User: The target is a virion structural protein from unclassified Caudoviricetes, possibly a single domain: MAITIPYTRLASFKNLDKNLRWGQAFHSHMELHKITNPEDKEWCDKLWNADDRTAADLLASVVDYNN

The starting antibody Fv, numbered sequentially along each chain, is: VH: QVQLQESGPGLVKPSETLSLTCTVSGGSINSKKEAWGWIRQPPGKGLEWIGSIYYNRQTNYNPSLKSRVTISVDTSKNQFSLKMNSMTAADTAVYYCARIKLMFFIGINLRLLGYLDYWGQGTLVTVSS VL: QSALTQPPSVSGAPGQRVAISCTGSSALIGDDAGAHWYQQLPRTAPKLLIYGNSKRPSGVPDRFSGSQSGTSASLVITGLQPEDEADYFCQSLDINTNLPVFGTGTKVTVL

Co-folded model of the target and the binder:
Amino acid sequence: MAITIPYTRLASFKNLDKNLRWGQAFHSHMELHKITNPEDKEWCDKLWNADDRTAADLLASVVDYNN
Amino acid sequence: QVQLQESGPGLVKPSETLSLTCTVSGGSINSKKEAWGWIRQPPGKGLEWIGSIYYNRQTNYNPSLKSRVTISVDTSKNQFSLKMNSMTAADTAVYYCARIKLMFFIGINLRLLGYLDYWGQGTLVTVSS
Amino acid sequence: QSALTQPPSVSGAPGQRVAISCTGSSALIGDDAGAHWYQQLPRTAPKLLIYGNSKRPSGVPDRFSGSQSGTSASLVITGLQPEDEADYFCQSLDINTNLPVFGTGTKVTVL
């Protein structure tokens, strides 16, 4: 898996859409639907389908803490 | 269960370099869910974070110490290390290594938890002629 | 400059309740999960006591509890025991920099 999410993008993001789970809102914000690489797409699909607890766990493996 | 143990010299001469190693057992230093940190405590005083190293070998250092600190990892020995240049008497302290748990919490906002769930026993480093 | 301020000391008799405050900026204390607490018994390493404002690791008695309101977090010890005499530190991670920040420390004395 090569997807990497800058910490600053996570820290500045707020879910303002009450109709979306956090993972869906962030997926849309980052336009993850445009990811076509199979390994990265699997992670993106998992994020879309995740509840908030699962979304938090998924983030732990992809964050770049220096950015 | 995870255990951390500091090793290195207890006495360092002024202007010389401190070199400490933390050996991790019962867990892998390569986990993406943890970072590894060094903390010090001068006698009778509070805790000061020195720096942390992440799974991708990125480092985050205390800005007041950054110019003289290097943290590194030896994967083959499951160890991480601290080097601190230009030691002075003010650097006399107990030095701790610790595991930093990297956990996100999603409420209204996303928050990174960075708490230290395992600590080494600590090693006293005295800077004296 | 980020700082977490605690009272220098608190005291109580055995069986009583003590509370320790930890106050900082909203970058340090300002949401549901930001404050962590450590107990340091004399001449020992710190030990994790509370994380995420209120969660207890396995093995920590439920007489230790934590909470957060505004830019202040609190550690409460009920049923105070002689072995609770120690230094207590709060800690958070600055939301903007990922820098760990420790509180100034509080000595708990059991009378």

Expert: All structures and binding effects discussed here are predictions, and none is a measurement.

User: What does VH p.Ile106Trp do?

Expert: It is predicted to diminish binding sharply. In CDR-H3, Ile106 fits against the target's helical residues Trp22, Asp52, Ala55 and Ala56. With tryptophan, no reliable complex emerges, probably because its broad ring needs more room than this patch offers. The starting design remains the reference.

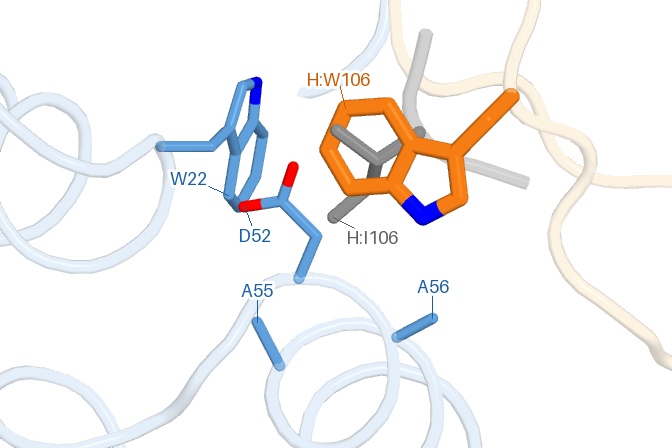
VH p.Ile106Trp beside target Trp22, Asp52, Ala55 and Ala56, with the old side chain gray, the new one orange and target residues blue. Dashes in these pictures mark polar contacts in a single prediction; some don't hold up in repeat predictions, and the text doesn't count them.

User: How about VH p.Leu102Ile/p.Phe104Leu with VL p.Asn98Tyr?

Expert: This set is predicted to be highly damaging and is dropped. In the reference, VH Phe104 covers a hydrophobic target patch including Leu10, Leu59, Val63 and Tyr65. VH Leu102 also meets Tyr65, and VL Asn98 hydrogen-bonds to target Tyr7. Leucine may cover less of that patch than phenylalanine, but with no dependable pose the cause stays open.

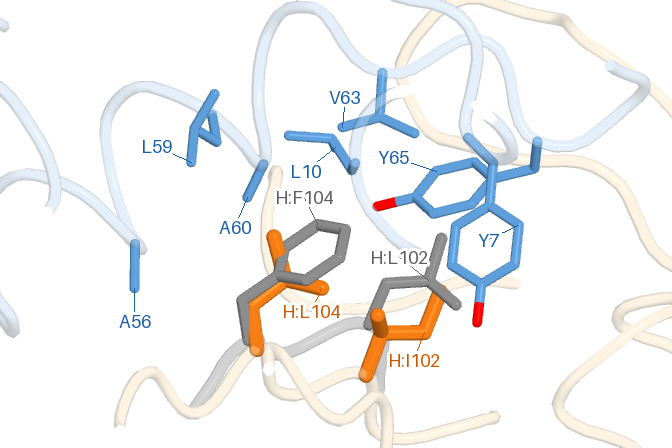
VH p.Leu102Ile/p.Phe104Leu with target Leu10, Leu59, Val63 and Tyr65.

User: And VH p.Asn30Ser/p.Lys33Leu/p.Ile108Phe/p.Leu112Met?

Expert: They are predicted to be tolerated without a gain, so the reference stands. VH Leu33 reaches target Ala56, Phe108 finds Asn15 and Lys18, and Met112 keeps Tyr7 while trading Tyr65 for Leu10 and Ala11. VH position 30 stays out of contact. The binder shifts and its Phe104 leaves target Leu10, so gains and losses may cancel.

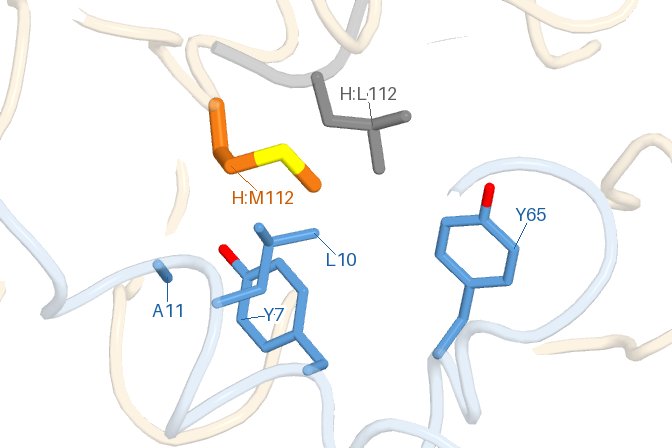
VH p.Leu112Met with target Tyr7, Leu10, Ala11 and Tyr65.

User: What comes of VH p.Asn60Val/p.Asn109Gln with VL p.Asp32Met?

Expert: Together they are predicted to boost binding, and this becomes the reference. All replace residues that had little or no contact. In a shifted pose, VH Val60 in CDR-H2 rests on target Tyr65, and VL Met32 in CDR-L1 lies against Lys14. The longer VH Gln109 meets target Lys14 and Asn15, hydrogen-bonding to the latter's backbone. Extra reach and nonpolar surface plausibly suit these loops, though no mutation can take sole credit.

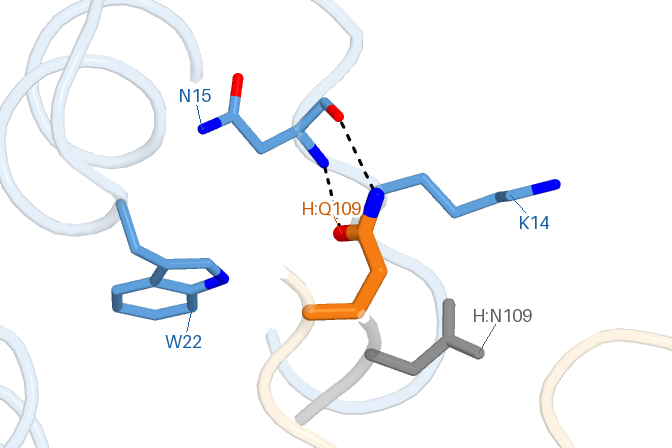
VH p.Asn109Gln with target Lys14, Asn15 and Trp22.

User: What about VH p.Leu110Trp?

Expert: Binding is predicted to diminish, so leucine stays. VH Leu110 leans on target Trp22, while tryptophan also touches Tyr7, Leu10 and Val63. However, the binder moves, and VH Lys32, Asn56 and Met103 lose contacts. The larger ring seems to fit at its neighbors' expense.

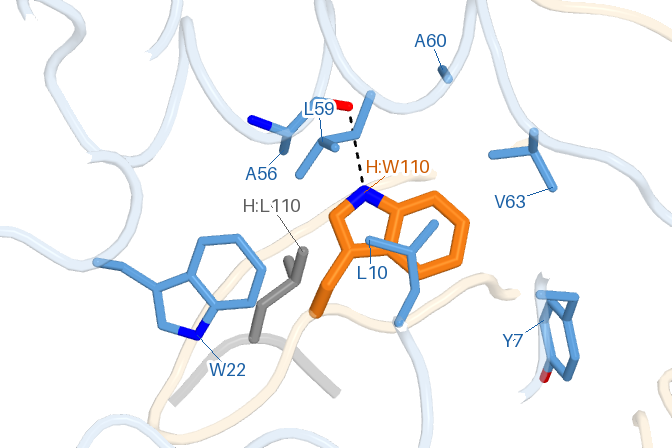
VH p.Leu110Trp with target Tyr7, Leu10, Trp22 and Val63.

User: What happens with VH p.Gln58His/p.Leu110Ile and VL p.Leu93Tyr/p.Asn98Thr?

Expert: The combination is predicted to be severely damaging and is not kept. In the reference, VH Gln58 hydrogen-bonds to target Asp64, and both it and VL Asn98 bond to the Tyr65 backbone. VH Leu110 contacts Trp22, while VL Leu93 only brushes Tyr7. Disturbing those amide bonds could be costly, but the variant yields no trustworthy pose to check.

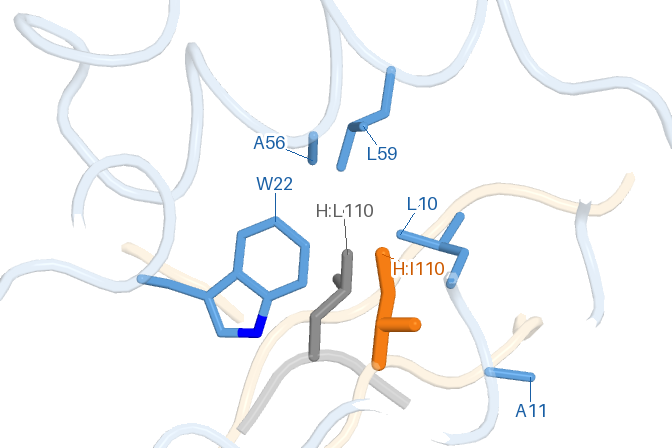
VH p.Leu110Ile with target Leu10, Trp22 and Leu59.

User: And VH p.Leu110His alone?

Expert: It is predicted to diminish binding greatly, with no convincing placement of the binder. Histidine puts a polar ring where leucine met target Trp22. Alongside the tryptophan result, this suggests a preference for leucine's shape and hydrophobicity. The reference is unchanged.

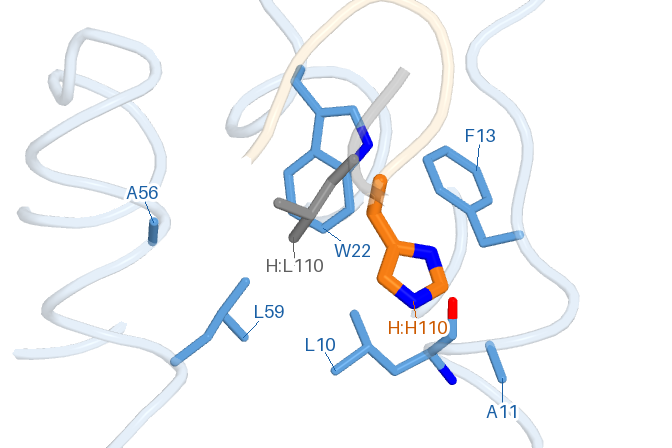
VH p.Leu110His with target Leu10, Phe13, Trp22 and Leu59.

User: How does VL p.Met32Ile fare?

Expert: This mutation is predicted to be very damaging, so methionine remains. VL Met32 lies along target Lys14, whereas isoleucine merely grazes Ala11, Ser12 and Lys14. The neighboring VL Asp31 also loses its salt bridge to Lys14. A long, flexible chain apparently follows this loop better than a short, branched one.

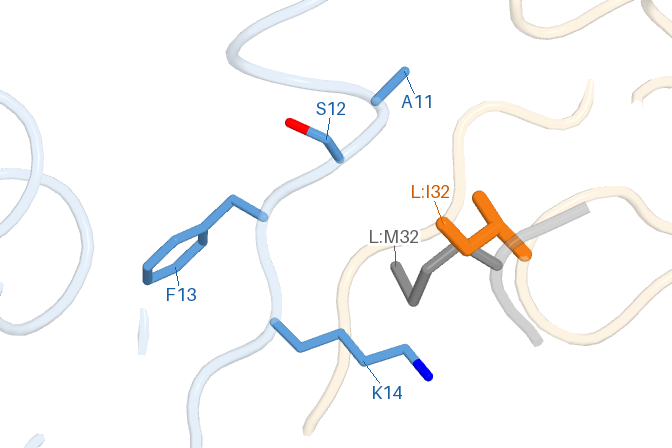
VL p.Met32Ile with target Ala11, Ser12, Phe13 and Lys14.

User: What does VH p.Ile108Gly do?

Expert: It is predicted to be advantageous and joins the reference. VH Ile108 only skims target Asn15 and Trp22, and glycine just skims Trp22 and Asp52, so contacts do not explain the gain. Glycine's backbone freedom may help CDR-H3 settle.

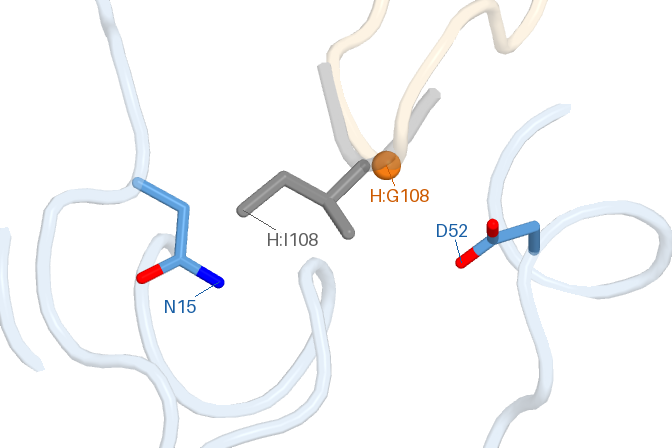
VH p.Ile108Gly with target Asn15 and Asp52.

User: What of VH p.Lys32Arg/p.Phe105Ser/p.Gln109Glu with VL p.Asp94Gly?

Expert: These are predicted to diminish binding substantially and are discarded. VH Glu109 forms a salt bridge with target Lys14 but lacks glutamine's bond to the Asn15 backbone. VH Ser105 gives up phenylalanine's packing on Trp22 and Asp52. As the pose shifts, VH position 32 moves from target Asp57 and Ala60 to Ser61, while VL position 94 stays marginal. The new charge pair seemingly cannot offset the losses.

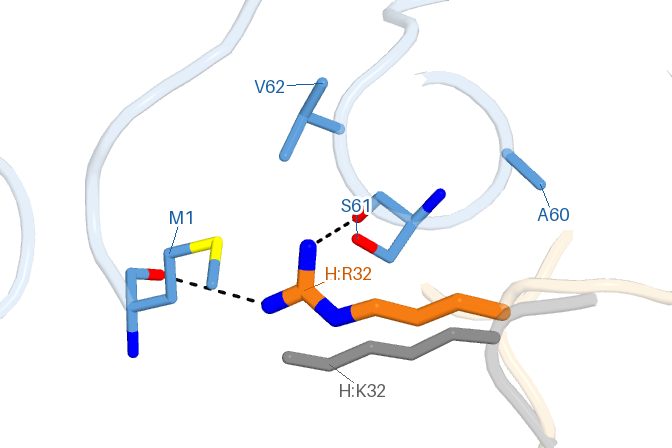
VH p.Lys32Arg with target Ala60, Ser61 and Val62, the old binder overlaid on the new pose.

User: And VH p.Leu112Ile?

Expert: The swap is predicted to be tolerated, with essentially no change, and the reference keeps leucine. Isoleucine retains target Tyr7 and Leu10 but loses Ala11. This helix face appears to accept differently shaped aliphatic side chains.

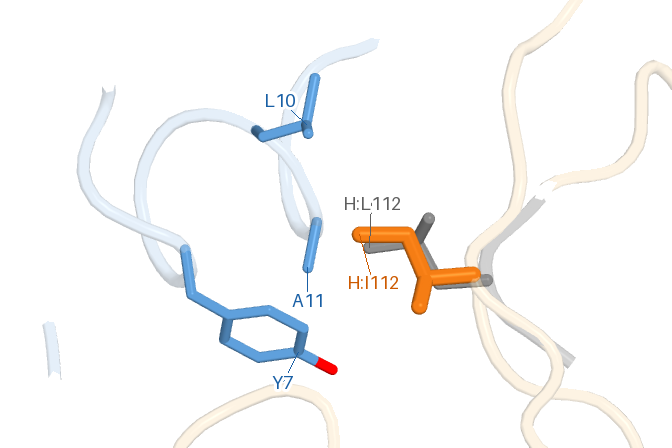
VH p.Leu112Ile with target Tyr7, Leu10 and Ala11.

User: How about VH p.Tyr54Leu/p.Asn56Gln/p.Met103Leu/p.Gly108Leu?

Expert: They are predicted to be strongly damaging, leaving the reference in place. There, VH Tyr54 and Asn56 contact target Tyr65, Asn56 bonds to the Val63 backbone, and VH Met103 sits on Ala56 and Leu59. The set alters all these and removes the newly adopted glycine. No credible complex results, so blame cannot be divided.

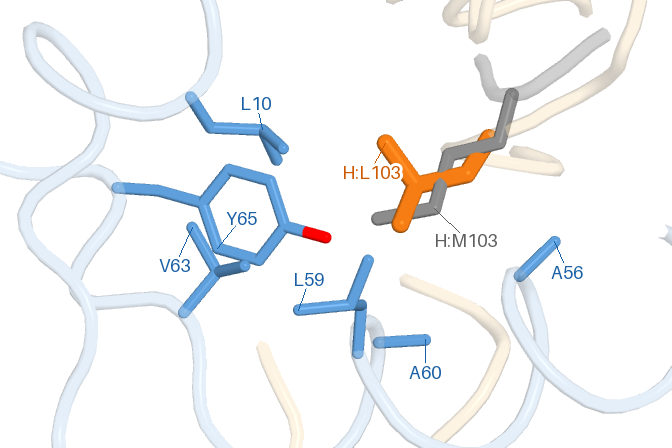
VH p.Met103Leu with target Ala56, Leu59, Val63 and Tyr65.

User: What follows from VH p.Lys33Tyr/p.Gly114Met with VL p.Asp31Glu?

Expert: The set is predicted to diminish binding and is not adopted. Locally it looks favorable: VH Tyr33 removes a positive charge near target Arg53 and hydrogen-bonds to Asp57, while VL Glu31 forms a salt bridge with Lys14. VH Met114, like the glycine, makes no lasting contact. Yet VH Lys32, Tyr55 and Asn56 lose contacts with target Asp57, Ala60 and Ser61. Those same losses are tolerated with VH p.Leu112Ile, so they hardly explain the decline.

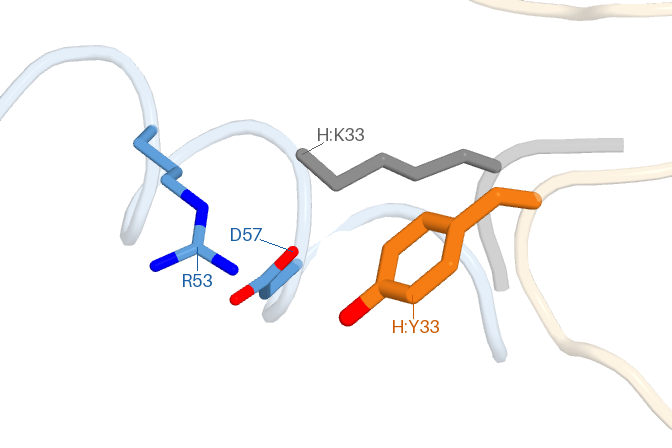
VH p.Lys33Tyr with target Arg53 and Asp57.

User: And VH p.Asn56Asp/p.Val60Ile/p.Gln109Tyr?

Expert: Binding is predicted to diminish steeply, and the reference holds. VH Asn56 and Gln109 bond to the target backbone at Val63 and Asn15, and VH Val60 touches Tyr65. Aspartate lacks an amide's hydrogen donor, and tyrosine is much bulkier than glutamine. Either might matter, but the variant has no reliable pose.

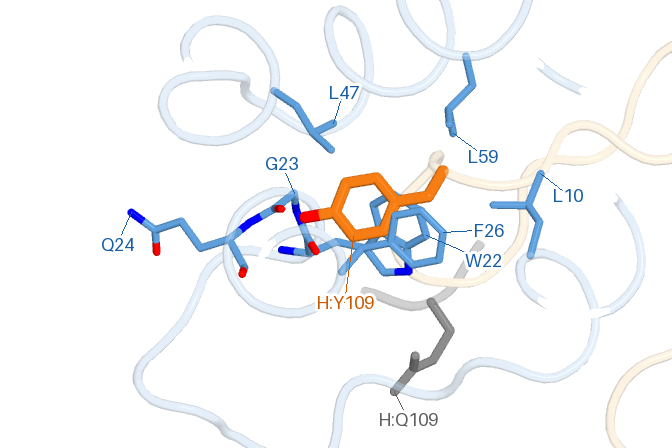
VH p.Gln109Tyr with target Trp22, Gln24 and Phe26, the variant overlaid on the earlier pose.

User: What about VH p.Gln58Tyr/p.Phe105Val/p.Gly108Ile with VL p.Leu93Val?

Expert: This round is predicted to be highly damaging, so nothing carries forward. VH Tyr58 rests on target Tyr65 and Asn66 but forfeits glutamine's hydrogen bonds. VH Val105 loses Trp22 and Asp52, and VL Val93 loses a faint touch on Tyr7. In the shifted pose, VH Ile108 gains backbone bonds with target Asn15 and Trp22, apparently too little compensation.

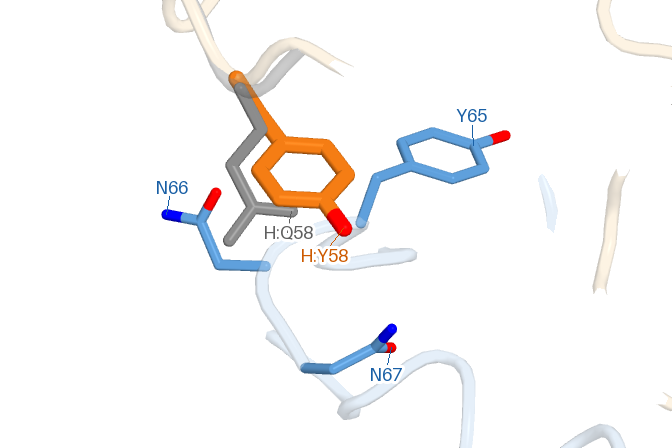
VH p.Gln58Tyr with target Tyr65, Asn66 and Asn67, the old binder overlaid on the new pose.

User: And VH p.Leu112Ile/p.Gly114Met with VL p.Leu93Asn/p.Pro100Thr?

Expert: They are predicted to boost binding greatly and become the reference. VH Ile112 keeps leucine's contacts with target Tyr7, Leu10 and Ala11, while VH Met114 now reaches both Tyr7 and Tyr65. VL Asn93 still only grazes Tyr7, and VL Thr100 stays out of contact. The pose shifts, letting VH Thr59 pair backbones with target Asn67. Ile112 alone is neutral and Met114 makes no steady contact in its earlier combination, so the benefit may depend on context, perhaps a reshaped CDR-L3.

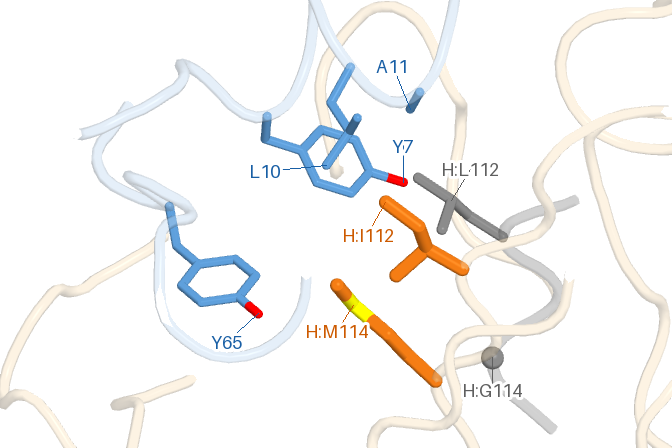
VH p.Leu112Ile/p.Gly114Met with target Tyr7, Leu10, Ala11 and Tyr65.

User: Which design is best overall, and what does this target want?

Expert: The best carries VH p.Asn60Val/p.Ile108Gly/p.Asn109Gln/p.Leu112Ile/p.Gly114Met and VL p.Asp32Met/p.Leu93Asn/p.Pro100Thr. It is predicted to bind far better than the start, with a confidently modelled interface: VH: QVQLQESGPGLVKPSETLSLTCTVSGGSINSKKEAWGWIRQPPGKGLEWIGSIYYNRQTVYNPSLKSRVTISVDTSKNQFSLKMNSMTAADTAVYYCARIKLMFFIGGQLRILMYLDYWGQGTLVTVSS VL: QSALTQPPSVSGAPGQRVAISCTGSSALIGDMAGAHWYQQLPRTAPKLLIYGNSKRPSGVPDRFSGSQSGTSASLVITGLQPEDEADYFCQSNDINTNLTVFGTGTKVTVL

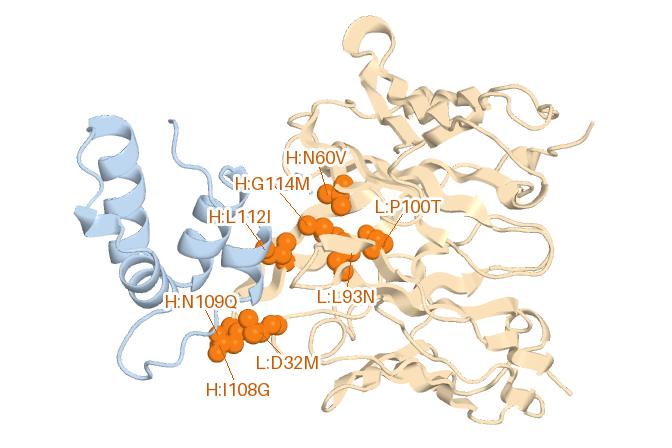
The final complex, with the target pale blue, the binder pale orange and side chains differing from the start as orange spheres.

The predictions favor a hydrophobic CDR-H3 against the target's helices: aromatic VH Phe104 on Leu59 and Val63, aliphatic Ile106 and Leu110 at Trp22, and Ile112 with Met114 around Tyr7. Glycine is favored at VH 108.

At the target's Lys14 loop, they favor long, uncharged side chains, VL Met32 and VH Gln109. At its C-terminal tail, they favor VH Tyr54, Val60 and Leu102 against Tyr65, with the Gln58 amide and Thr59 backbone supplying hydrogen bonds. Many of these preferences rest on contacts or grouped mutations alone.

The clearest things to avoid are tryptophan at VH 106, tryptophan or histidine at VH 110, and isoleucine at VL 32. Extra contacts or a new salt bridge do not by themselves ensure better predicted binding.